Engineer: How does a small binder hold a surface that mixes acidic side chains, hydrophobic patches and exposed loop backbone? The target is ribonuclease VapC from a Thermoleophilaceae bacterium, and the binder is a 69-residue minibinder.

Target sequence: MGPAGMTGYGGPVLLDMSAWARVLLDRVEAGDRARFEEAVRADEILTCEPFLLEALYSARDGGEYGRLEERLGALPGVAGGPSPLPLALDTQAELARSRSVSHRVKPVDLLLAAIAHEHALGILHYDRDYDTISEHTRLRVRSVWIARRGSLA

Starting binder, our first baseline: MNKRFIYYARRLYRKAKEAGYKFDESEEEVVKEFYKFLEKKIGKSDAENRYNSYEDKDLFLEFLKEKFK

Modelled complex:
């Protein structure tokens, strides 16, 4: 920990599948990967159930599922609490009314954004949907790209 | 105890060992002891329905303070 005392993401973040997939497939450059690994060590990479459902869905069998479950379970999660579903639905409606962007943001992204808002967390991702939500809705979501936009596939 | 609690609790235990805490008990025994501490702190029903939690880090530190008084 240096004099700044900060991780590279400005505080705790929820992990989105778009960032995790790129870490898992080793597509993130060394500097950005080191930043991610430091945030993991600092317990600043958090999971939630919608992310876990997506990540664990990718397991090919029960053995792989169990190993991935243990790996992701070692990350801190958000505490139980009120359902984010009404907020996510209201956020989708807000996008539709804006006329400047599309309401056709993936439902899981709306759920993560709602959870992040309710818990005062950022979101670590590689998906423009989170910039759209952060810029065009009332949700207070710190949108954090794991790598520079456009630098990865 | 659900698996999500167990996986994060194991990580908290391992971090404590790296920081210099000395445990006579096994990892499994300490994790079970922490779960009992959690039951006393938040109640049995809430402990059983709890998944891994960002707040468990602070509760684990409190548990260590009591254990090593």
């Amino acid at each position: 920990m240096g004099p700044a005392g900060m991780t590279g993401y400005g505080g705790p973040v929820l992990l989105d599948m778009s960032a995790w997939a790129r870490v898992l497939l080793d597509r993130v450059e060394a500097g950005d990967r080191a930043r991610f690994e430091e945030a993991v060590r600092a317990d600043e990479i958090l999971t939630c159930e919608p992310f876990l459902l997506e990540a664990l869905y990718s397991a090919r069998d029960g053995g792989e599922y169990g190993r991935l479950e243990e790996r992701l379970g070692a990350l801190p999660g958000v505490a139980g609490g009120p359902s984010p579903l009404p907020l996510a639905l209201d956020t989708q409606a807000e996008l539709a009314r804006s006329r400047s962007v599309s309401h056709r943001v993936k439902p899981v992204d709306l759920l993560l954004a709602a959870i992040a808002h309710e818990h005062a967390l950022g979101i670590l991702h590689y998906d423009r949907d989170y910039d759209t939500i952060s810029e065009h809705t009332r949700l207070r979501v710190r949108s954090v790209w794991i790598a520079r936009r456009g630098s990865l596939a | 105890m659900n698996k999500r609690f167990i996986y994060y609790a194991r990580r908290l235990y391992r971090k404590a060992k790296e920081a210099g805490y000395k445990f006579d008990e096994s990892e499994e025994e300490v994790v079970k002891e922490f779960y009992k501490f959690l039951e006393k702190k938040i109640g049995k029903s809430d402990a059983e329905n709890r998944y891994n939690s960002y707040e468990d880090k602070d509760l684990f530190l409190e548990f260590l303070k009591e254990k090593f008084k």

Analyst: The binder's first helix lies against the target's helices, while a binder loop and the start of helix 4 meet the target loop around Gly77. All structures and outcomes here are model predictions, and experiments could disagree.

Engineer: The first round makes R4E and S53D. Binder Arg4 forms a salt bridge with target Glu49 and touches Leu52, while binder Ser53 grazes Gly77 and Ala79. Does this variant bind less well?

Analyst: Yes, far less well by prediction, with no dependable pose. Glu4 may be repelled by Glu49, though Asp53 could also contribute.

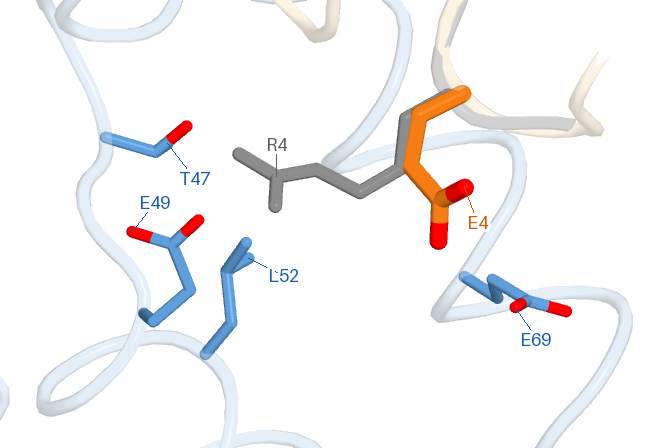
R4E on the baseline pose near target Glu49 and Leu52, with the old side chain gray, the new orange and target residues blue. Dashes in these pictures mark polar contacts in a single prediction; the description keeps to bonds found in a majority of the models.

Engineer: Take R4W with N52S. Binder Asn52 hydrogen-bonds to the target's Leu75 backbone. Is complex formation favored?

Analyst: Strongly favored in the model, and this becomes the baseline. Trp4 lies against target Leu52, Glu69 and Gly73, while Ser52 bonds to the Gly77 backbone and touches Ala79. Binder Lys3 and Tyr7 gain contacts with Glu69, and Tyr51 with Thr47. Burying a broad ring may outweigh the lost salt bridge, but neither mutation can take sole credit.

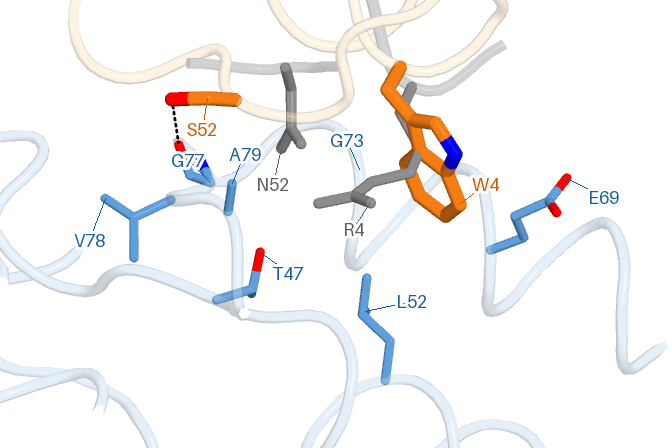
R4W and N52S near target Leu52, Glu69, Gly73 and Gly77.

Engineer: Now Y7M and R11L. Binder Tyr7 bonds to Glu69 and covers Glu70 and Gly73. Binder Arg11 pairs with Asp43 and bonds to the Val40 and Ala74 backbone. Would these hurt the grip?

Analyst: Yes, predicted binding weakens sharply and the pose is uncertain. Neither replacement can supply those side-chain hydrogen bonds, a likely cause.

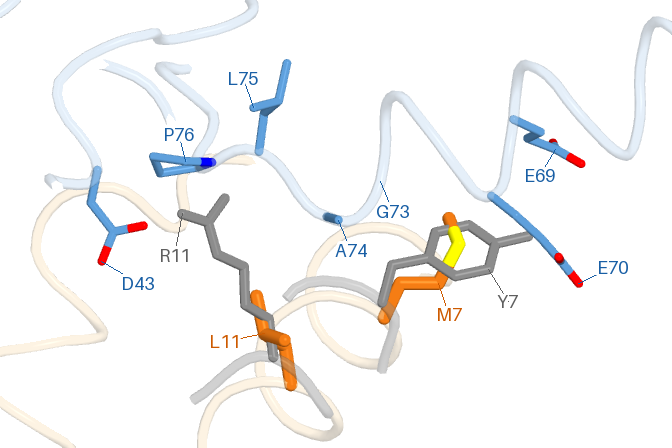
Y7M and R11L near target Asp43, Glu69 and Ala74.

Engineer: In the baseline, binder Ser53 hydrogen-bonds with the Gly77 backbone. Is the effect of S53T on affinity positive, negative or null?

Analyst: Positive, as computed, and it is carried forward. Thr53 makes the same bonds, so contacts don't explain the gain. Its branched side chain may steady the loop.

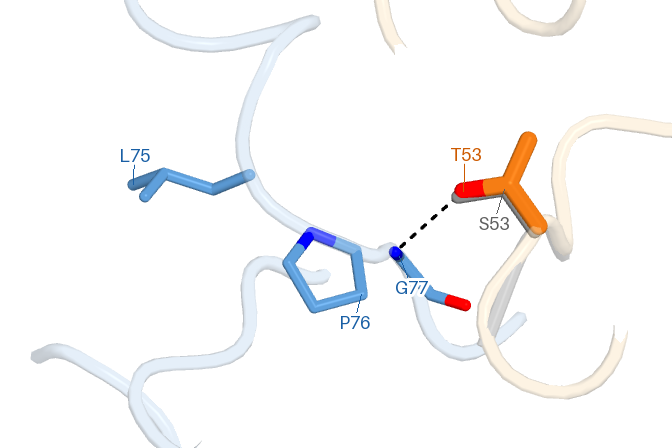
S53T near target Pro76 and Gly77.

Engineer: Consider Y7F and Y8M. Binder Tyr7 bonds to Glu69, and Tyr8 rests on Asp43 and Pro76. Is binding better or worse?

Analyst: Much worse in the prediction, with no reliable placement. Phe7 lacks the bonding hydroxyl, and Met8 lacks a flat ring to set against proline. Either could matter.

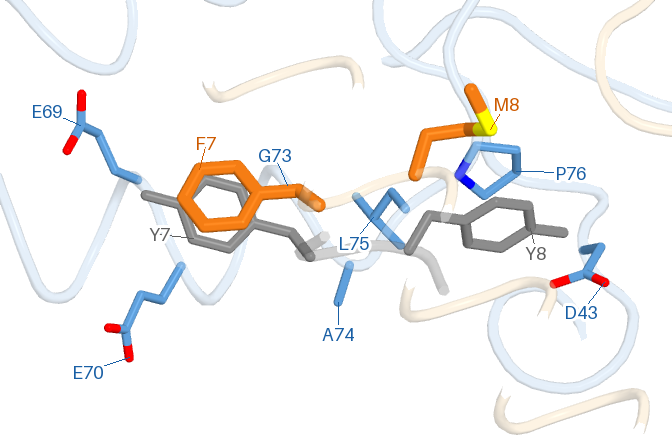
Y7F and Y8M near target Asp43, Glu69 and Pro76.

Engineer: Y7E and R11W replace the binder's partners for Glu69 and Asp43. Does the variant bind less well?

Analyst: Yes, it is expected to bind far less well, and its position is unresolved. Glu7 would face two glutamates, while Trp11 probably cannot replace arginine's charge and multiple hydrogen bonds.

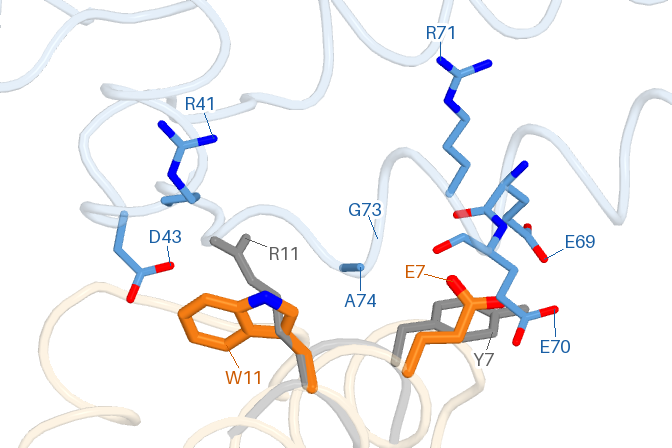
Y7E and R11W on the baseline pose near target Asp43, Glu69 and Glu70.

Engineer: What about S52E with K57D? Binder Ser52 meets Gly77 and Ala79, and Lys57, in helix 4, forms a salt bridge with Asp43. Favored or disfavored?

Analyst: Heavily disfavored by the model, which finds no convincing arrangement. Asp57 would turn attraction to Asp43 into repulsion, and Glu52 may crowd the loop.

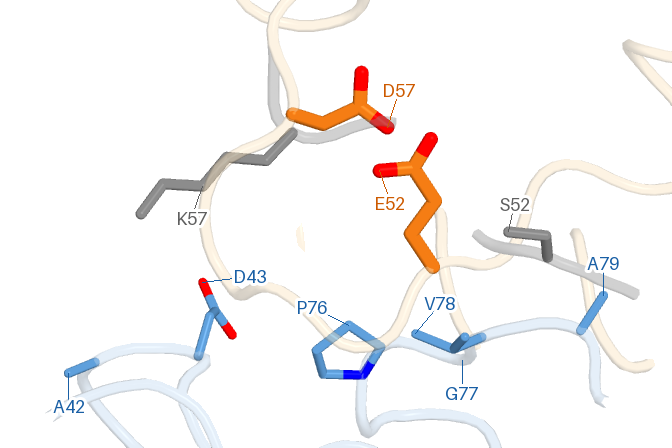
S52E and K57D on the baseline pose near target Asp43, Gly77 and Ala79.

Engineer: This round pairs Y8W with Y54F. Binder Tyr8 touches Asp43 and Pro76. Binder Tyr54 sits against Leu46, Pro76 and Val78, with a backbone bond to Gly77. Would the grip suffer?

Analyst: Yes, the computed loss is large. Trp8 adds Leu75, and Phe54 trades Val78 for Pro12 while keeping its backbone bond. Binder Tyr51 gains a bond to the Thr47 backbone, but Tyr7 loses its bond to Glu69. The interface may have shifted unfavorably.

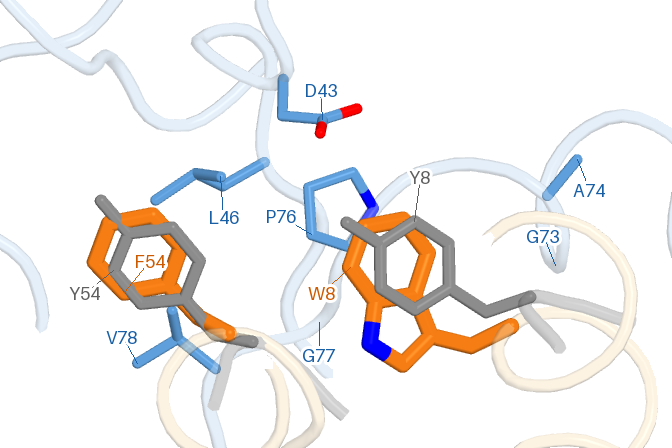
Y8W and Y54F near target Asp43, Leu46 and Pro76.

Engineer: And Y8W alone, replacing that ring on Asp43 and Pro76? What is its effect on affinity?

Analyst: Strongly negative in the model, so the previous loss need not involve Phe54. Trp8 reaches Ala74 and Leu75 as well, but binder Tyr54 loses Val78. The larger ring may displace its neighbors despite touching more of the target.

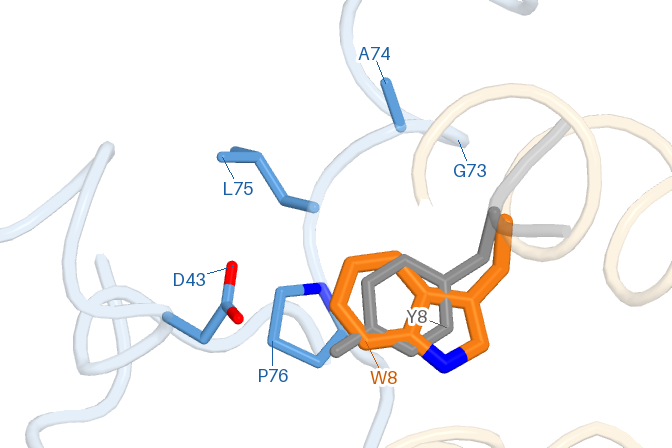
Y8W near target Asp43, Ala74, Leu75 and Pro76.

Engineer: Y8N comes with Y51F. Binder Tyr8 covers Pro76, while Tyr51 bonds to Thr47 and lies against Cys48, Glu49, Leu52, Gly77 and Val78. Better or worse?

Analyst: Predicted binding is far worse, without a trustworthy pose. Asn8 gives up ring packing and Phe51 loses a hydroxyl, but their effects can't be separated.

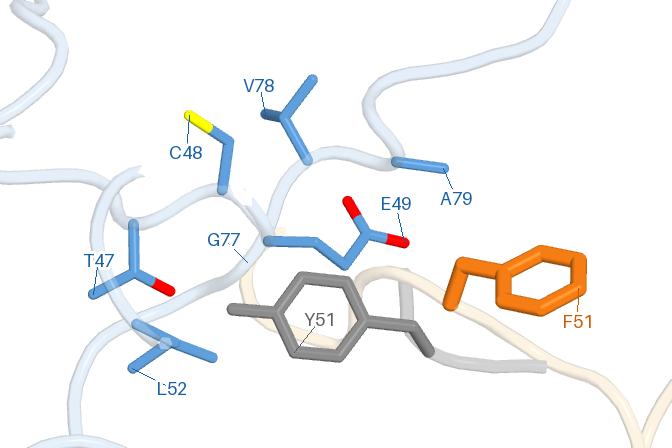
Y51F on the baseline pose near target Thr47, Glu49 and Leu52.

Engineer: R11E and Y51I change the binder's arginine at Asp43 and its tyrosine at Thr47. Does this bind less well?

Analyst: Yes, by a wide predicted margin, and the docking is unclear. Glu11 likely repels Asp43, while Ile51 offers neither tyrosine's reach nor its hydroxyl.

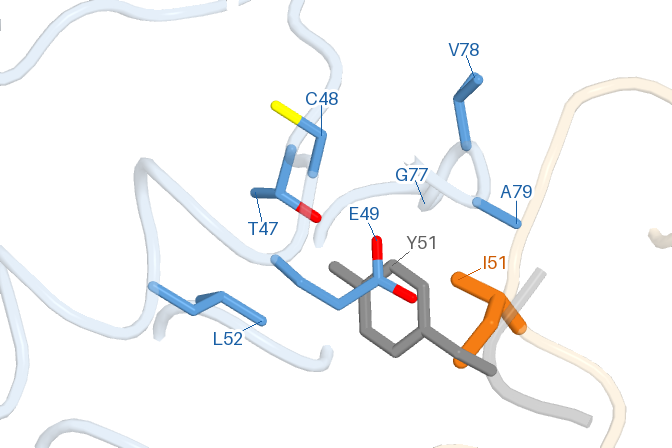
Y51I on the baseline pose near target Thr47, Cys48 and Val78.

Engineer: K57H changes only the binder lysine paired with Asp43. Is complex formation favored?

Analyst: It is strongly disfavored in the calculation, with no settled pose. Histidine is shorter and mostly neutral, suggesting that this position needs a long, positively charged side chain.

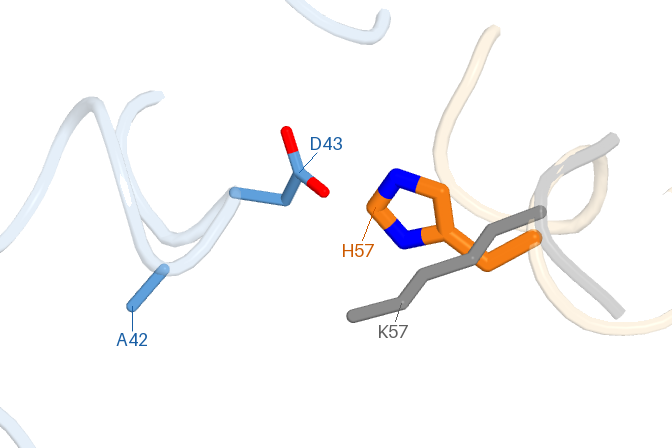
K57H on the baseline pose near target Ala42 and Asp43.

Engineer: Take Y54D and K57E. Binder Tyr54 covers Leu46, Pro76 and Val78, and Lys57 pairs with Asp43. Would they hurt the grip?

Analyst: Yes, the modelled grip is much weaker and the placement doubtful. Asp54 would put charge on a hydrophobic patch and Glu57 would face another acid, both plausible costs.

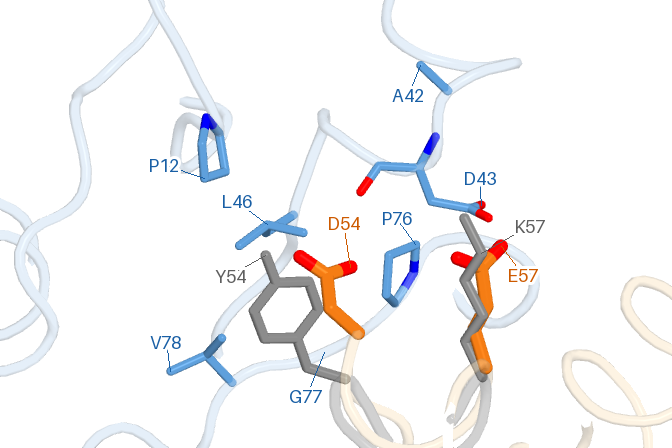
Y54D and K57E on the baseline pose near target Asp43, Leu46 and Pro76.

Engineer: Now Y8R with T53S. Binder Tyr8 rests on Asp43 and Pro76, and Thr53 bonds with Gly77. Positive, negative or null?

Analyst: Strongly negative for predicted affinity. Arg8 pairs with Asp43, bonds to the Ala74 backbone and touches Pro76. However, binder Arg11 loses its Ala74 bond, Lys57 loses Asp43, and Ser53 only brushes Gly77. Arg8 may compete for partners already taken, while serine undoes an earlier gain.

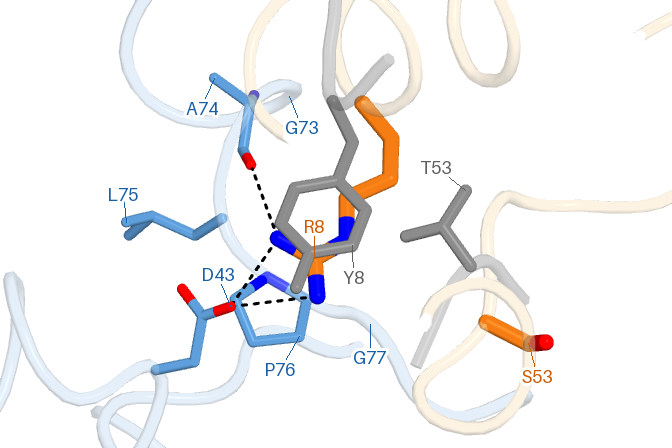
Y8R and T53S near target Asp43, Ala74 and Gly77.

Engineer: Consider K3N and T53L. Binder Lys3 forms a salt bridge with Glu69, and Thr53 bonds to the Gly77 backbone. Is binding better or worse?

Analyst: The prediction is much worse, with no credible pose. Asn3 loses the charge, and Leu53 replaces a small hydroxyl side chain with bulk. Either may be responsible.

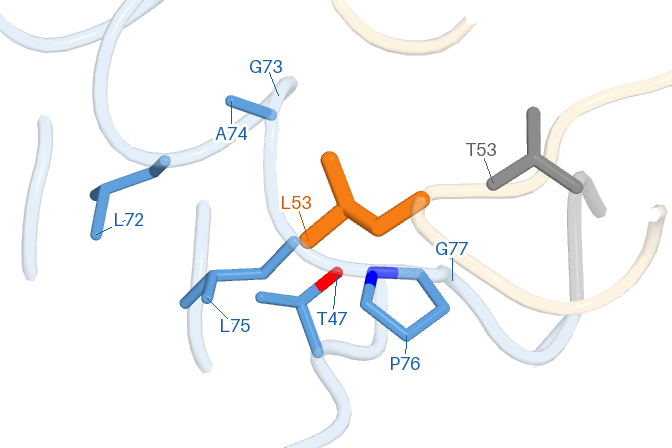
T53L on the baseline pose near target Leu75, Pro76 and Gly77.

Engineer: Binder Ser52 bonds to the Gly77 backbone and touches Ala79. Does S52A bind less well?

Analyst: No, about as well by prediction, and the baseline stays. Ala52 keeps the Ala79 contact without the hydrogen bond, so that bond appears dispensable.

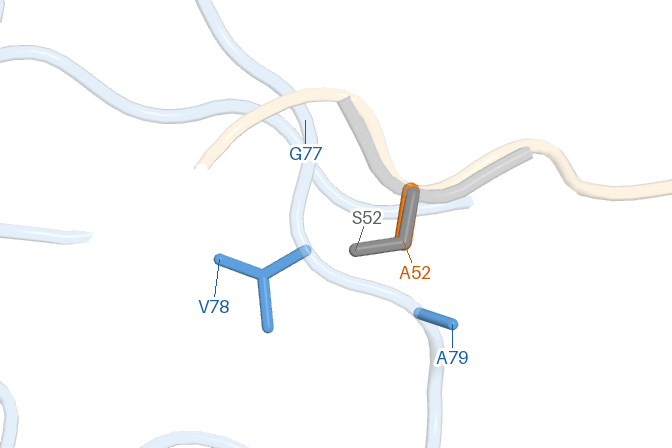
S52A near target Gly77, Val78 and Ala79.

Engineer: Which design comes out best overall?

Analyst: The one carrying R4W, N52S and S53T, predicted to bind far better than the start, with a confidently modelled interface.

Final sequence: MNKWFIYYARRLYRKAKEAGYKFDESEEEVVKEFYKFLEKKIGKSDAENRYSTYEDKDLFLEFLKEKFK

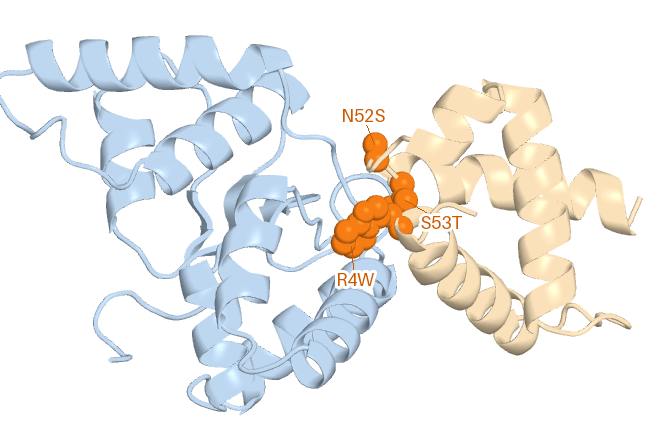
The final complex, with the target pale blue, the binder pale orange and side chains that differ from the start as orange spheres.

Engineer: So what does this target want from a binder?

Analyst: The predictions favor positive charges facing its acids: binder Arg11, Lys15 and Lys57 around Asp43, Lys3 at Glu69 and Arg10 at Glu70. Only Lys57 among these is tested alone, and Arg10 and Lys15 are never varied.

They also favor aromatic packing, with binder Trp4 against target Leu52 and Gly73, Tyr8 on Pro76, and Tyr54 on Leu46 and Val78. Binder Tyr7 and Tyr51 add hydrogen bonds to Glu69 and Thr47, though the evidence for those two and Tyr54 comes from paired mutations. Along the target's Gly77 loop, the preference is for serine or alanine at binder position 52 and threonine at 53.

They argue against acids facing the target's carboxylates, histidine at 57, tryptophan at 8, and new contacts that come at the expense of neighboring ones.